Q: The target is a bacterial Nudix hydrolase domain-containing protein: MFTVIVKGLIVKDKKALTLKRHENQAYGAGFWELVGGKIQEGESLEEGLIREICEETGLRTTLTRLLYATTNYSSTLGSVIILVYLCQPESMAVSLSHEHMDYRWATLSQLRELIAPGIQEDLDRYGALDIDELKIP

The starting nanobody, numbered sequentially rather than by an antibody scheme, is: QVQLQESGGGLVQPGGSLRLSCAASGSINSDNVRGWYRQAPGKQRELVAAISESGRTKYADSVKGRFTISRDNAKNTVYLQMNSLKPEDTAVYYCTAGITHDTDGYWGQGTQVTVSS

Backbone model:
Amino acid sequence: MFTVIVKGLIVKDKKALTLKRHENQAYGAGFWELVGGKIQEGESLEEGLIREICEETGLRTTLTRLLYATTNYSSTLGSVIILVYLCQPESMAVSLSHEHMDYRWATLSQLRELIAPGIQEDLDRYGALDIDELKIP
Amino acid sequence: QVQLQESGGGLVQPGGSLRLSCAASGSINSDNVRGWYRQAPGKQRELVAAISESGRTKYADSVKGRFTISRDNAKNTVYLQMNSLKPEDTAVYYCTAGITHDTDGYWGQGTQVTVSS
Repeated sequence: MFTVIVKGLIVKDKKALTLKRHENQAYGAGFWELVGGKIQEGESLEEGLIREICEETGLRTTLTRLLYATTNYSSTLGSVIILVYLCQPESMAVSLSHEHMDYRWATLSQLRELIAPGIQEDLDRYGALDIDELKIP
Repeated sequence: QVQLQESGGGLVQPGGSLRLSCAASGSINSDNVRGWYRQAPGKQRELVAAISESGRTKYADSVKGRFTISRDNAKNTVYLQMNSLKPEDTAVYYCTAGITHDTDGYWGQGTQVTVSS
């Protein structure tokens, strides 16, 4: 059985949103990640991601396109499918939930420095950051 | 599934060196990042070092210049060379594989490193 996790690469003004996990988390404490989470029964992929973004950041977003999908493993969830979407927010005003302790609207180079190593490897593998929305002329 | 086995821990004097090894059995996604975390008594787990399949590395500031992570893909093994050890490096060291997005990946059982005079 697979659990489905949806993640958003939210881009505005050539910057991407990254969130710092709260230090009290069981794993990945203090890592920078993309917003998102597990879809709920009865949700579409789009509905689940829009809900997670709003819950975690207060942002209203639209999904532009799927950037990639991959598989991985979680000791608590078992086998997982991870889908990463490019998203466009209505504003840059973030209101964090208790699950995260910081956020950054990061340039491409800042994102590569901050993002957790496994997430960075996936983003690079699929060319997810090679997009016009982040390209600085 | 994947199982990770650490070795190489032990007791060492300050300024000494240890080399940790982590052998993986089973099938690992070839793009999985491998890493080392540590947990000292009364502290939370923290990243020590990570290495991608392509060899890109990342280190905690507290270990930069003293620790080196490397991998041997043919043996499916990751190493942590720890030099100039300090008492504050005392911890259980865990190797990991496949930590990305909301997934904790695979973790070894841990190996104790104690730096004491």

All structures and binding effects here are computed and would need experiments to confirm them.

What happens when binder serine 52 changes to arginine and glycine 98 to glutamine?

A: Ser52 grazes target Glu121, and the Gly98 backbone hydrogen-bonds to target Asn72. The pair is predicted to weaken binding greatly. No reliable pose emerges, so crowding by the larger side chains is only a guess.

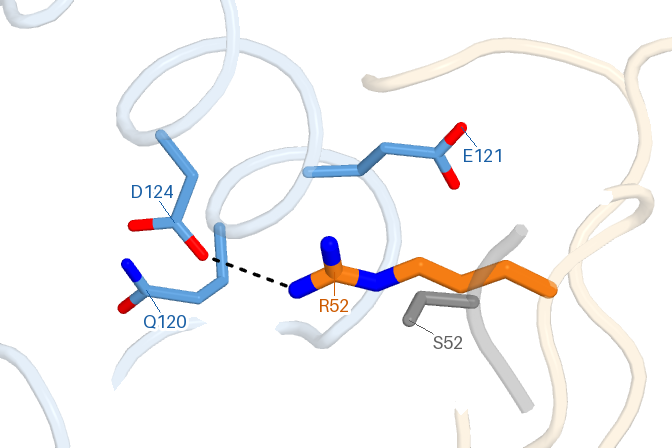
Binder serine 52 to arginine, with the old side chain gray, the new one orange, and target Gln120, Glu121 and Asp124 blue. Here and below, any dashes link polar atoms that lie close in one sampled model; the text follows the consensus of the predictions, so the two can differ.

Q: What about serine 52 to histidine with aspartate 104 to asparagine?

A: Ser52 has that light contact, while Asp104 rests against target Tyr27, Ser74 and Ser75, hydrogen-bonding to Ser75. This candidate is predicted to be deleterious. Its placement is uncertain, and either mutation could be responsible.

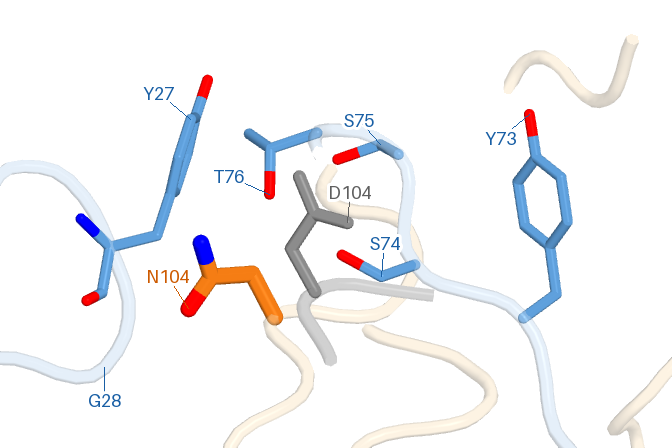
Binder aspartate 104 to asparagine, with target Tyr27, Ser74 and Ser75.

Q: And glutamate 53 to phenylalanine, lysine 58 to arginine and aspartate 104 to threonine?

A: Glu53 brushes target Glu121, Lys58 hydrogen-bonds to the target backbone at Glu113 and Ile115, and Asp104 bonds to target Ser75. Binding is predicted to weaken, with no dependable structure to explain why.

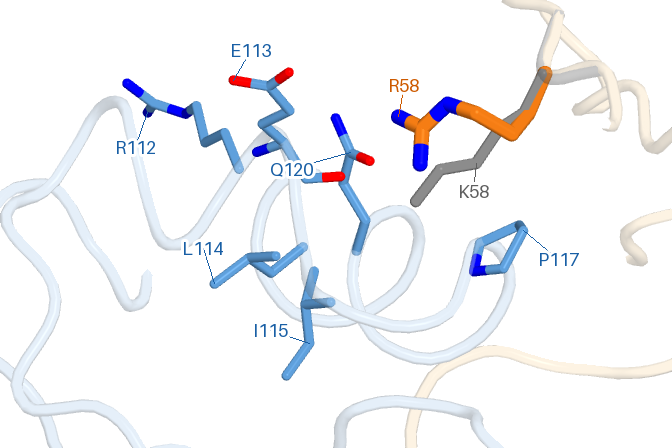
Binder lysine 58 to arginine, overlaid on the earlier pose beside target Glu113, Ile115 and Pro117.

Q: How do asparagine 32 to leucine, serine 52 to lysine and threonine 103 to asparagine fare?

A: Asn32 and Ser52 skim target Asn72 and Glu121 respectively. Thr103 meets target Ser74 and bonds through its backbone to target Tyr27. Together the mutations are predicted to be strongly deleterious, and the new contacts cannot be assigned.

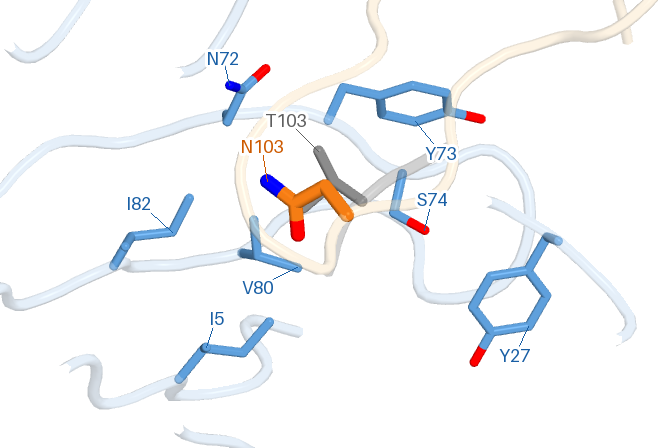
Binder threonine 103 to asparagine, with target Tyr27, Asn72 and Ser74.

Q: What of serine 52 to glycine, lysine 58 to isoleucine and histidine 101 to threonine?

A: Ser52 grazes target Glu121, and Lys58 touches target Pro117 besides making its hydrogen bonds. His101 lies against target Lys7, Ile82 and Ile119 and bonds to Tyr68. The candidate is predicted to strengthen binding greatly and becomes the best design so far.

In a shifted pose, Ile58 contacts target Phe31 and Pro117, while Thr101 hydrogen-bonds to target Arg21 and Glu33. Binder Asp31 loses its salt bridge to target Arg125. Isoleucine plausibly suits the two nonpolar rings, and glycine may allow a closer approach, but their contributions are not separated from threonine's.

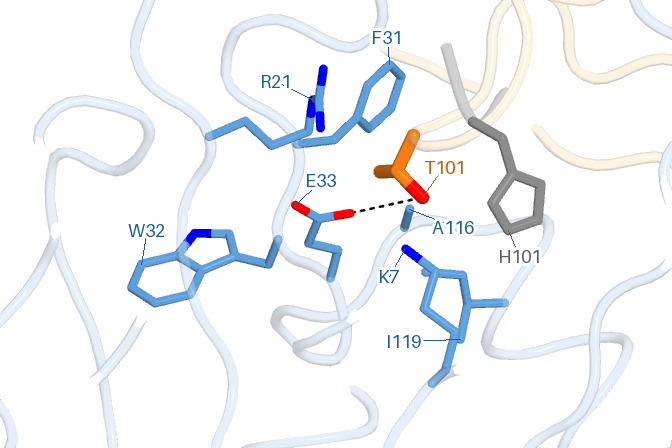
Binder histidine 101 to threonine, with the old binder overlaid on the new pose near target Arg21, Phe31 and Glu33.

Q: On that design, what do serine 54 to arginine and threonine 100 to glutamate do?

A: Ser54 hydrogen-bonds to target Glu121, and Thr100 now only skims target Tyr27, Gly28 and Asn72. The pair is predicted to be beneficial and is carried forward.

The pose moves again. Glu100 forms a salt bridge with target Lys7 and lies against Ile82 and Ile119. Arg54 keeps a backbone bond to target Glu121, and the backbones of binder Gly55 and Arg56 join in. Either the charge pairing or this cradling of the carboxylate could explain the gain.

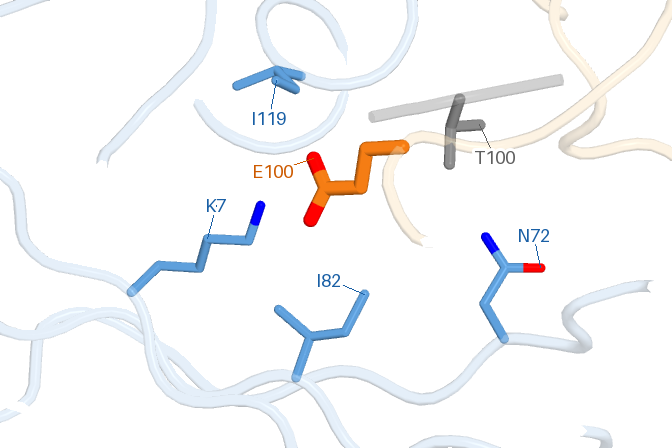
Binder threonine 100 to glutamate, with target Lys7, Ile82 and Ile119.

Q: What follows from glycine 98 to serine, aspartate 102 to tryptophan and threonine 103 to leucine?

A: Gly98 brushes target Tyr27. Asp102 hydrogen-bonds to target Arg21, Ser74 and Ser75, and the Thr103 backbone to target Tyr27 and Thr76. Much weaker binding is predicted. The binder shifts, putting Trp102 against target Ile5 and Lys38, and Leu103 against target Ile5 and Leu77. This packing seems a poor substitute for the polar network.

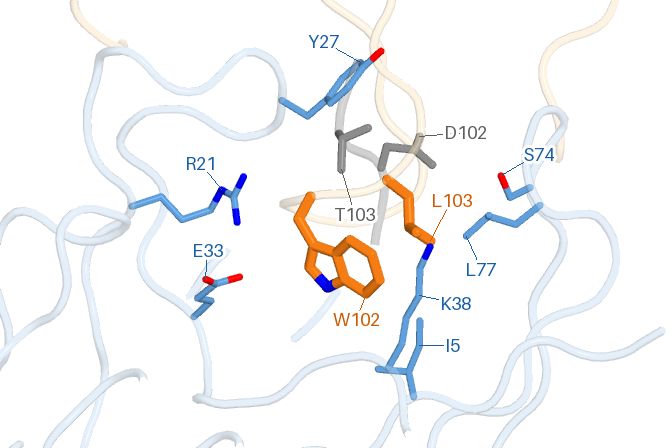
Binder aspartate 102 to tryptophan and threonine 103 to leucine, with target Ile5, Lys38 and Leu77.

Q: And glycine 52 to histidine with threonine 96 to leucine?

A: Gly52 lightly touches target Pro117 and Glu121, and Thr96 rests on target Tyr27. These mutations are predicted to be highly deleterious. His52 gains packing, but the pose shifts, binder residues 53 to 55 lose their backbone bonds to target Glu121, and Leu96 has no stable contact. The histidine ring may wedge the loop away.

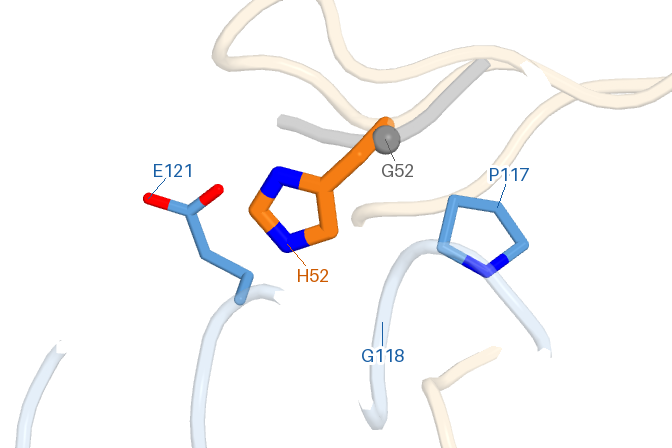
Binder glycine 52 to histidine, with target Pro117, Gly118 and Glu121.

Q: How about aspartate 31 to glycine and glycine 52 to lysine?

A: Both make only glancing contacts, Asp31 with target Asn72 and Gly52 with target Pro117 and Glu121. Binding is predicted to weaken sharply. There is no trustworthy pose, though limited room at 52 would fit.

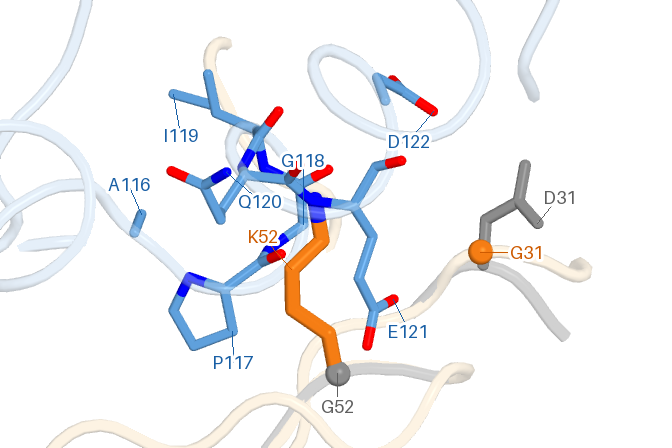
Binder glycine 52 to lysine and aspartate 31 to glycine, overlaid on the earlier pose with target Pro117 and Glu121.

Q: What comes of alanine 50 to tyrosine and isoleucine 58 to tryptophan?

A: Both old residues sit against target Phe31 and Pro117. The change is predicted to be strongly deleterious. Tyr50 adds a hydrogen bond to target Tyr27, but Trp58 misses target Phe31, and binder Glu100 loses its salt bridge. The two aromatics may overfill this patch.

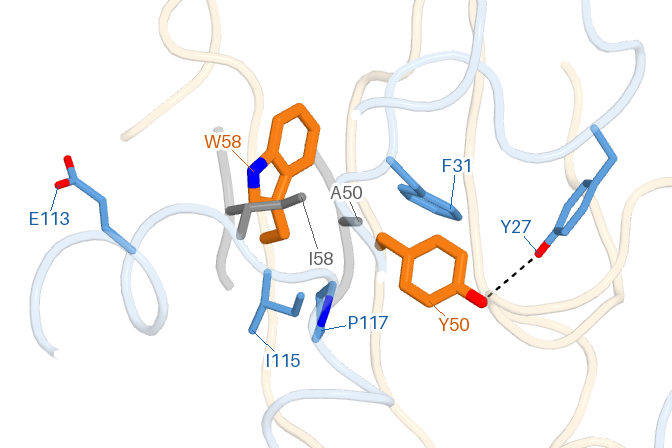
Binder alanine 50 to tyrosine and isoleucine 58 to tryptophan, with target Tyr27, Phe31 and Pro117.

Q: And alanine 97 to lysine with glycine 105 to lysine?

A: Both skim target Tyr27, and Gly105 also target Ser75. The prediction is weaker binding. Neither lysine finds a lasting partner, and binder Glu100 leaves target Lys7, Ile82 and Ile119, suggesting an indirect effect on loop shape.

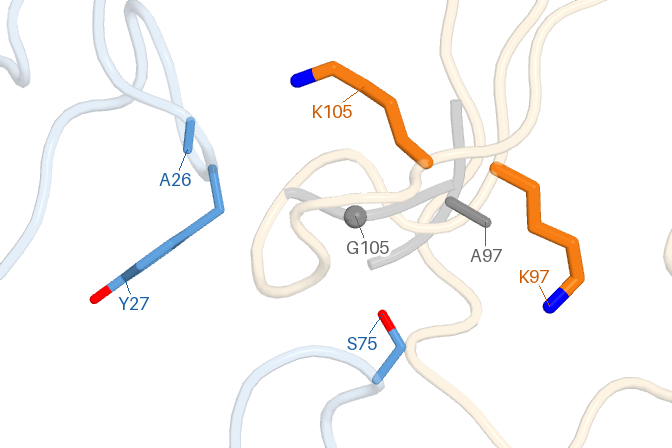
Binder alanine 97 and glycine 105, each changed to lysine, with target Ala26, Tyr27 and Ser75.

Q: What about valine 33 to aspartate with glycine 52 to lysine?

A: Valine 33 leans on target Pro117, which Gly52 just reaches. This candidate is predicted to weaken binding greatly and has no reliable pose. Charge beside the nonpolar proline could hurt, as could bulk at 52.

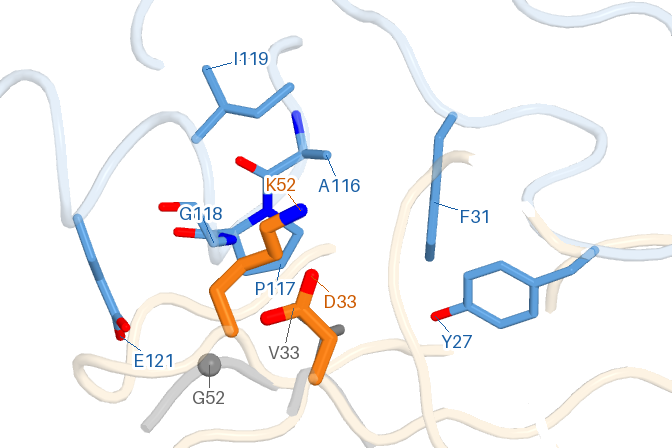
Binder valine 33 to aspartate and glycine 52 to lysine, overlaid on the earlier pose with target Pro117 and Glu121.

Q: How do glycine 52 to arginine and threonine 103 to histidine compare?

A: Gly52 borders target Pro117 and Glu121, while the Thr103 backbone bonds to target Tyr27 and Thr76. A strongly deleterious effect is predicted. The geometry is unresolved, but position 52 again carries a large residue.

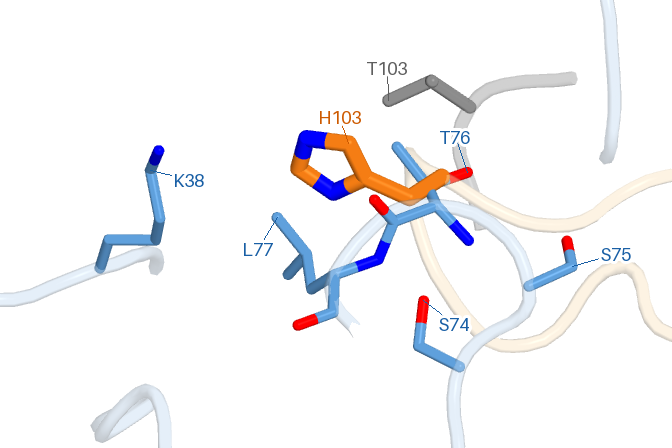
Binder threonine 103 to histidine, overlaid on the earlier pose with target Ser75, Thr76 and Leu77.

Q: And glycine 52 to lysine, glycine 98 to histidine and aspartate 104 to arginine?

A: Their contacts are faint: Gly52 with target Pro117 and Glu121, Gly98 with target Tyr27, and Asp104 with target Ala26, Tyr27 and Thr76. Binding is predicted to be far weaker. No pose is dependable, although light contact need not mean spare room.

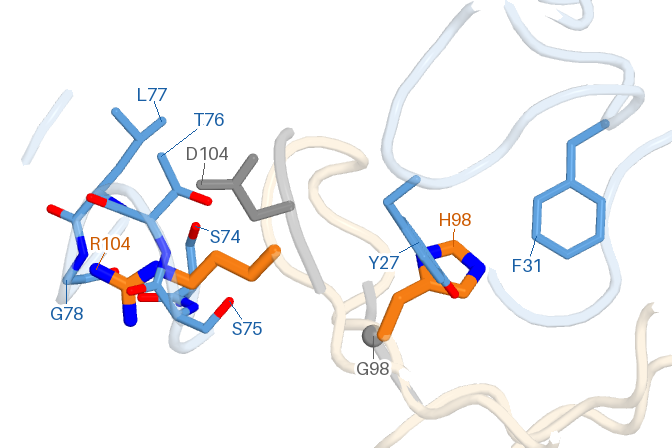
Binder aspartate 104 to arginine and glycine 98 to histidine, overlaid on the earlier pose with target Tyr27 and Thr76.

Q: What do valine 33 to tyrosine and aspartate 102 to threonine do?

A: Val33 touches target Pro117, and Asp102 bonds to target Arg21, Ser74 and Ser75. They are predicted to be highly deleterious mutations. Tyr33 meets target Phe31 instead, Thr102 merely grazes target Leu77, and binder Glu100 loses its salt bridge. Losing aspartate's hydrogen bonds probably contributes.

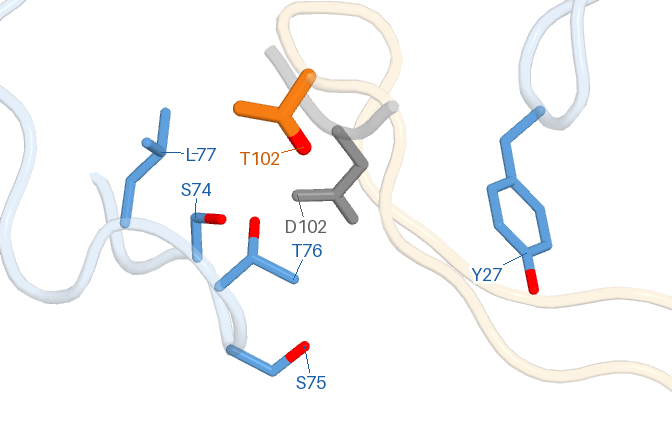
Binder aspartate 102 to threonine, with target Ser74, Ser75 and Leu77.

Q: How about serine 30 to leucine and arginine 56 to serine?

A: Ser30 has no consistent target contact. Arg56 lies along target Pro117, Gln120 and Glu121, with a backbone bond to Glu121. The candidate is predicted to strengthen binding, making it the best design so far.

Ser56 keeps that backbone bond and adds another hydrogen bond to target Glu121, while Leu30 stays unengaged. A short hydroxyl reaching the carboxylate is the likelier explanation, though neither mutation is tested alone.

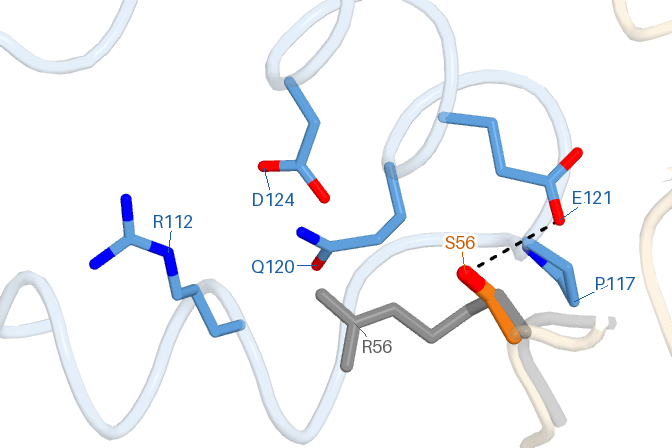
Binder arginine 56 to serine, with target Pro117, Gln120 and Glu121.

Q: From there, what of glycine 55 to asparagine, threonine 96 to serine and tyrosine 106 to asparagine?

A: The Gly55 backbone bonds to target Glu121, Thr96 rests on target Tyr27, and Tyr106 on target Ser75. The set is predicted to be deleterious. Asn55 keeps its bond and Asn106 bonds to target Ser75, but Ser96 and binder Gly98 lose their holds on target Tyr27. Threonine's methyl group may help support that ring.

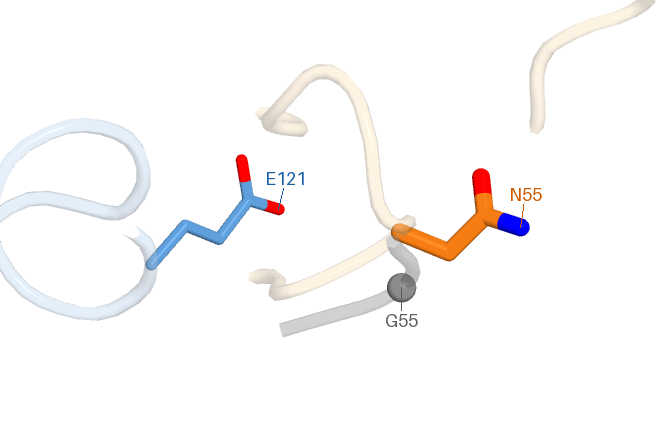
Binder glycine 55 to asparagine, with target Glu121.

Q: And serine 56 to asparagine, glutamate 100 to lysine and glycine 105 to phenylalanine?

A: Ser56 bonds to target Glu121, Glu100 contacts target Ile82 and Ile119, and Gly105 skims target Tyr27, Ser75 and Thr76. Binding is predicted to weaken greatly. In a shifted pose, Lys100 forms a salt bridge with target Asp122 and Phe105 meets target Tyr27 and Phe31, but Asn56 makes no hydrogen bond to target Glu121. The new contacts apparently cannot repay the losses.

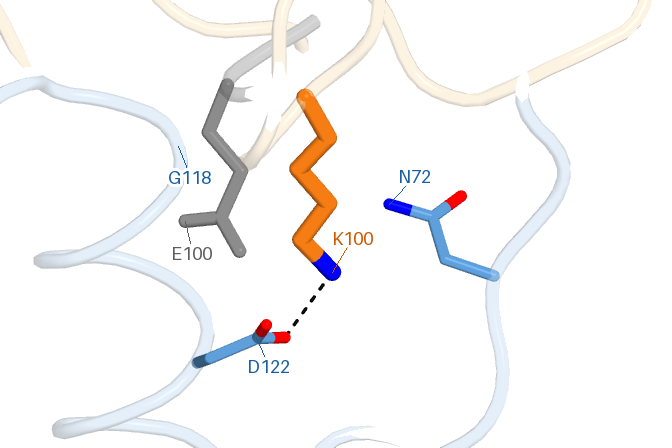
Binder glutamate 100 to lysine, with the old binder overlaid on the new pose near target Gly118 and Asp122.

Q: Which design comes out best overall?

A: It carries Leu30, Gly52, Arg54, Ser56, Ile58, Glu100 and Thr101, and is predicted to bind far more strongly than the start, with a confidently modelled interface: QVQLQESGGGLVQPGGSLRLSCAASGSINLDNVRGWYRQAPGKQRELVAAIGERGSTIYADSVKGRFTISRDNAKNTVYLQMNSLKPEDTAVYYCTAGIETDTDGYWGQGTQVTVSS

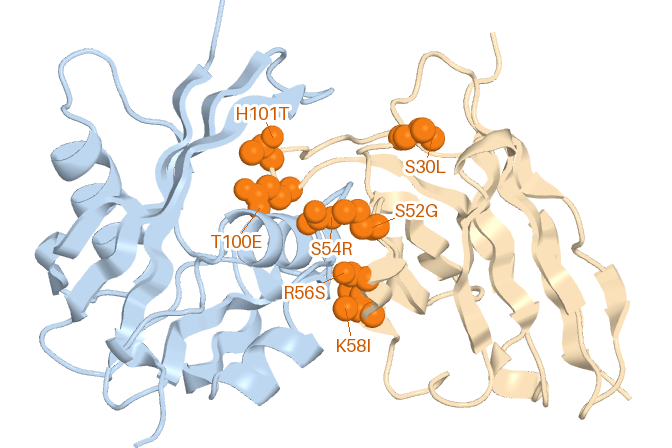
The final complex, with the target pale blue, the binder pale orange and side chains that differ from the start as orange spheres.

Q: What does this target want from a binder?

A: The predictions favor a binder loop at 53 to 56 that offers backbone hydrogen bonds to target Glu121, with serine at 56 and glycine at 52. Target Phe31 and Pro117 appear to suit modest nonpolar side chains, supplied by binder Val33, Leu47, Ala50 and Ile58.

They also favor binder Thr96 and Gly98 beside target Tyr27, aspartate at 102 for target Ser74 and Ser75, and the backbone bonds of binder Thr103. Binder Glu100 and Thr101 together cover target Ile5, Ile82 and Ile119. The salt bridge to target Lys7 is absent from the final model, so it may be dispensable.

The predictions argue against large residues at 52, paired aromatics at 50 and 58, and trading the hydrogen bonds at 102 for bulk. Because every candidate combines mutations, these preferences remain inferences.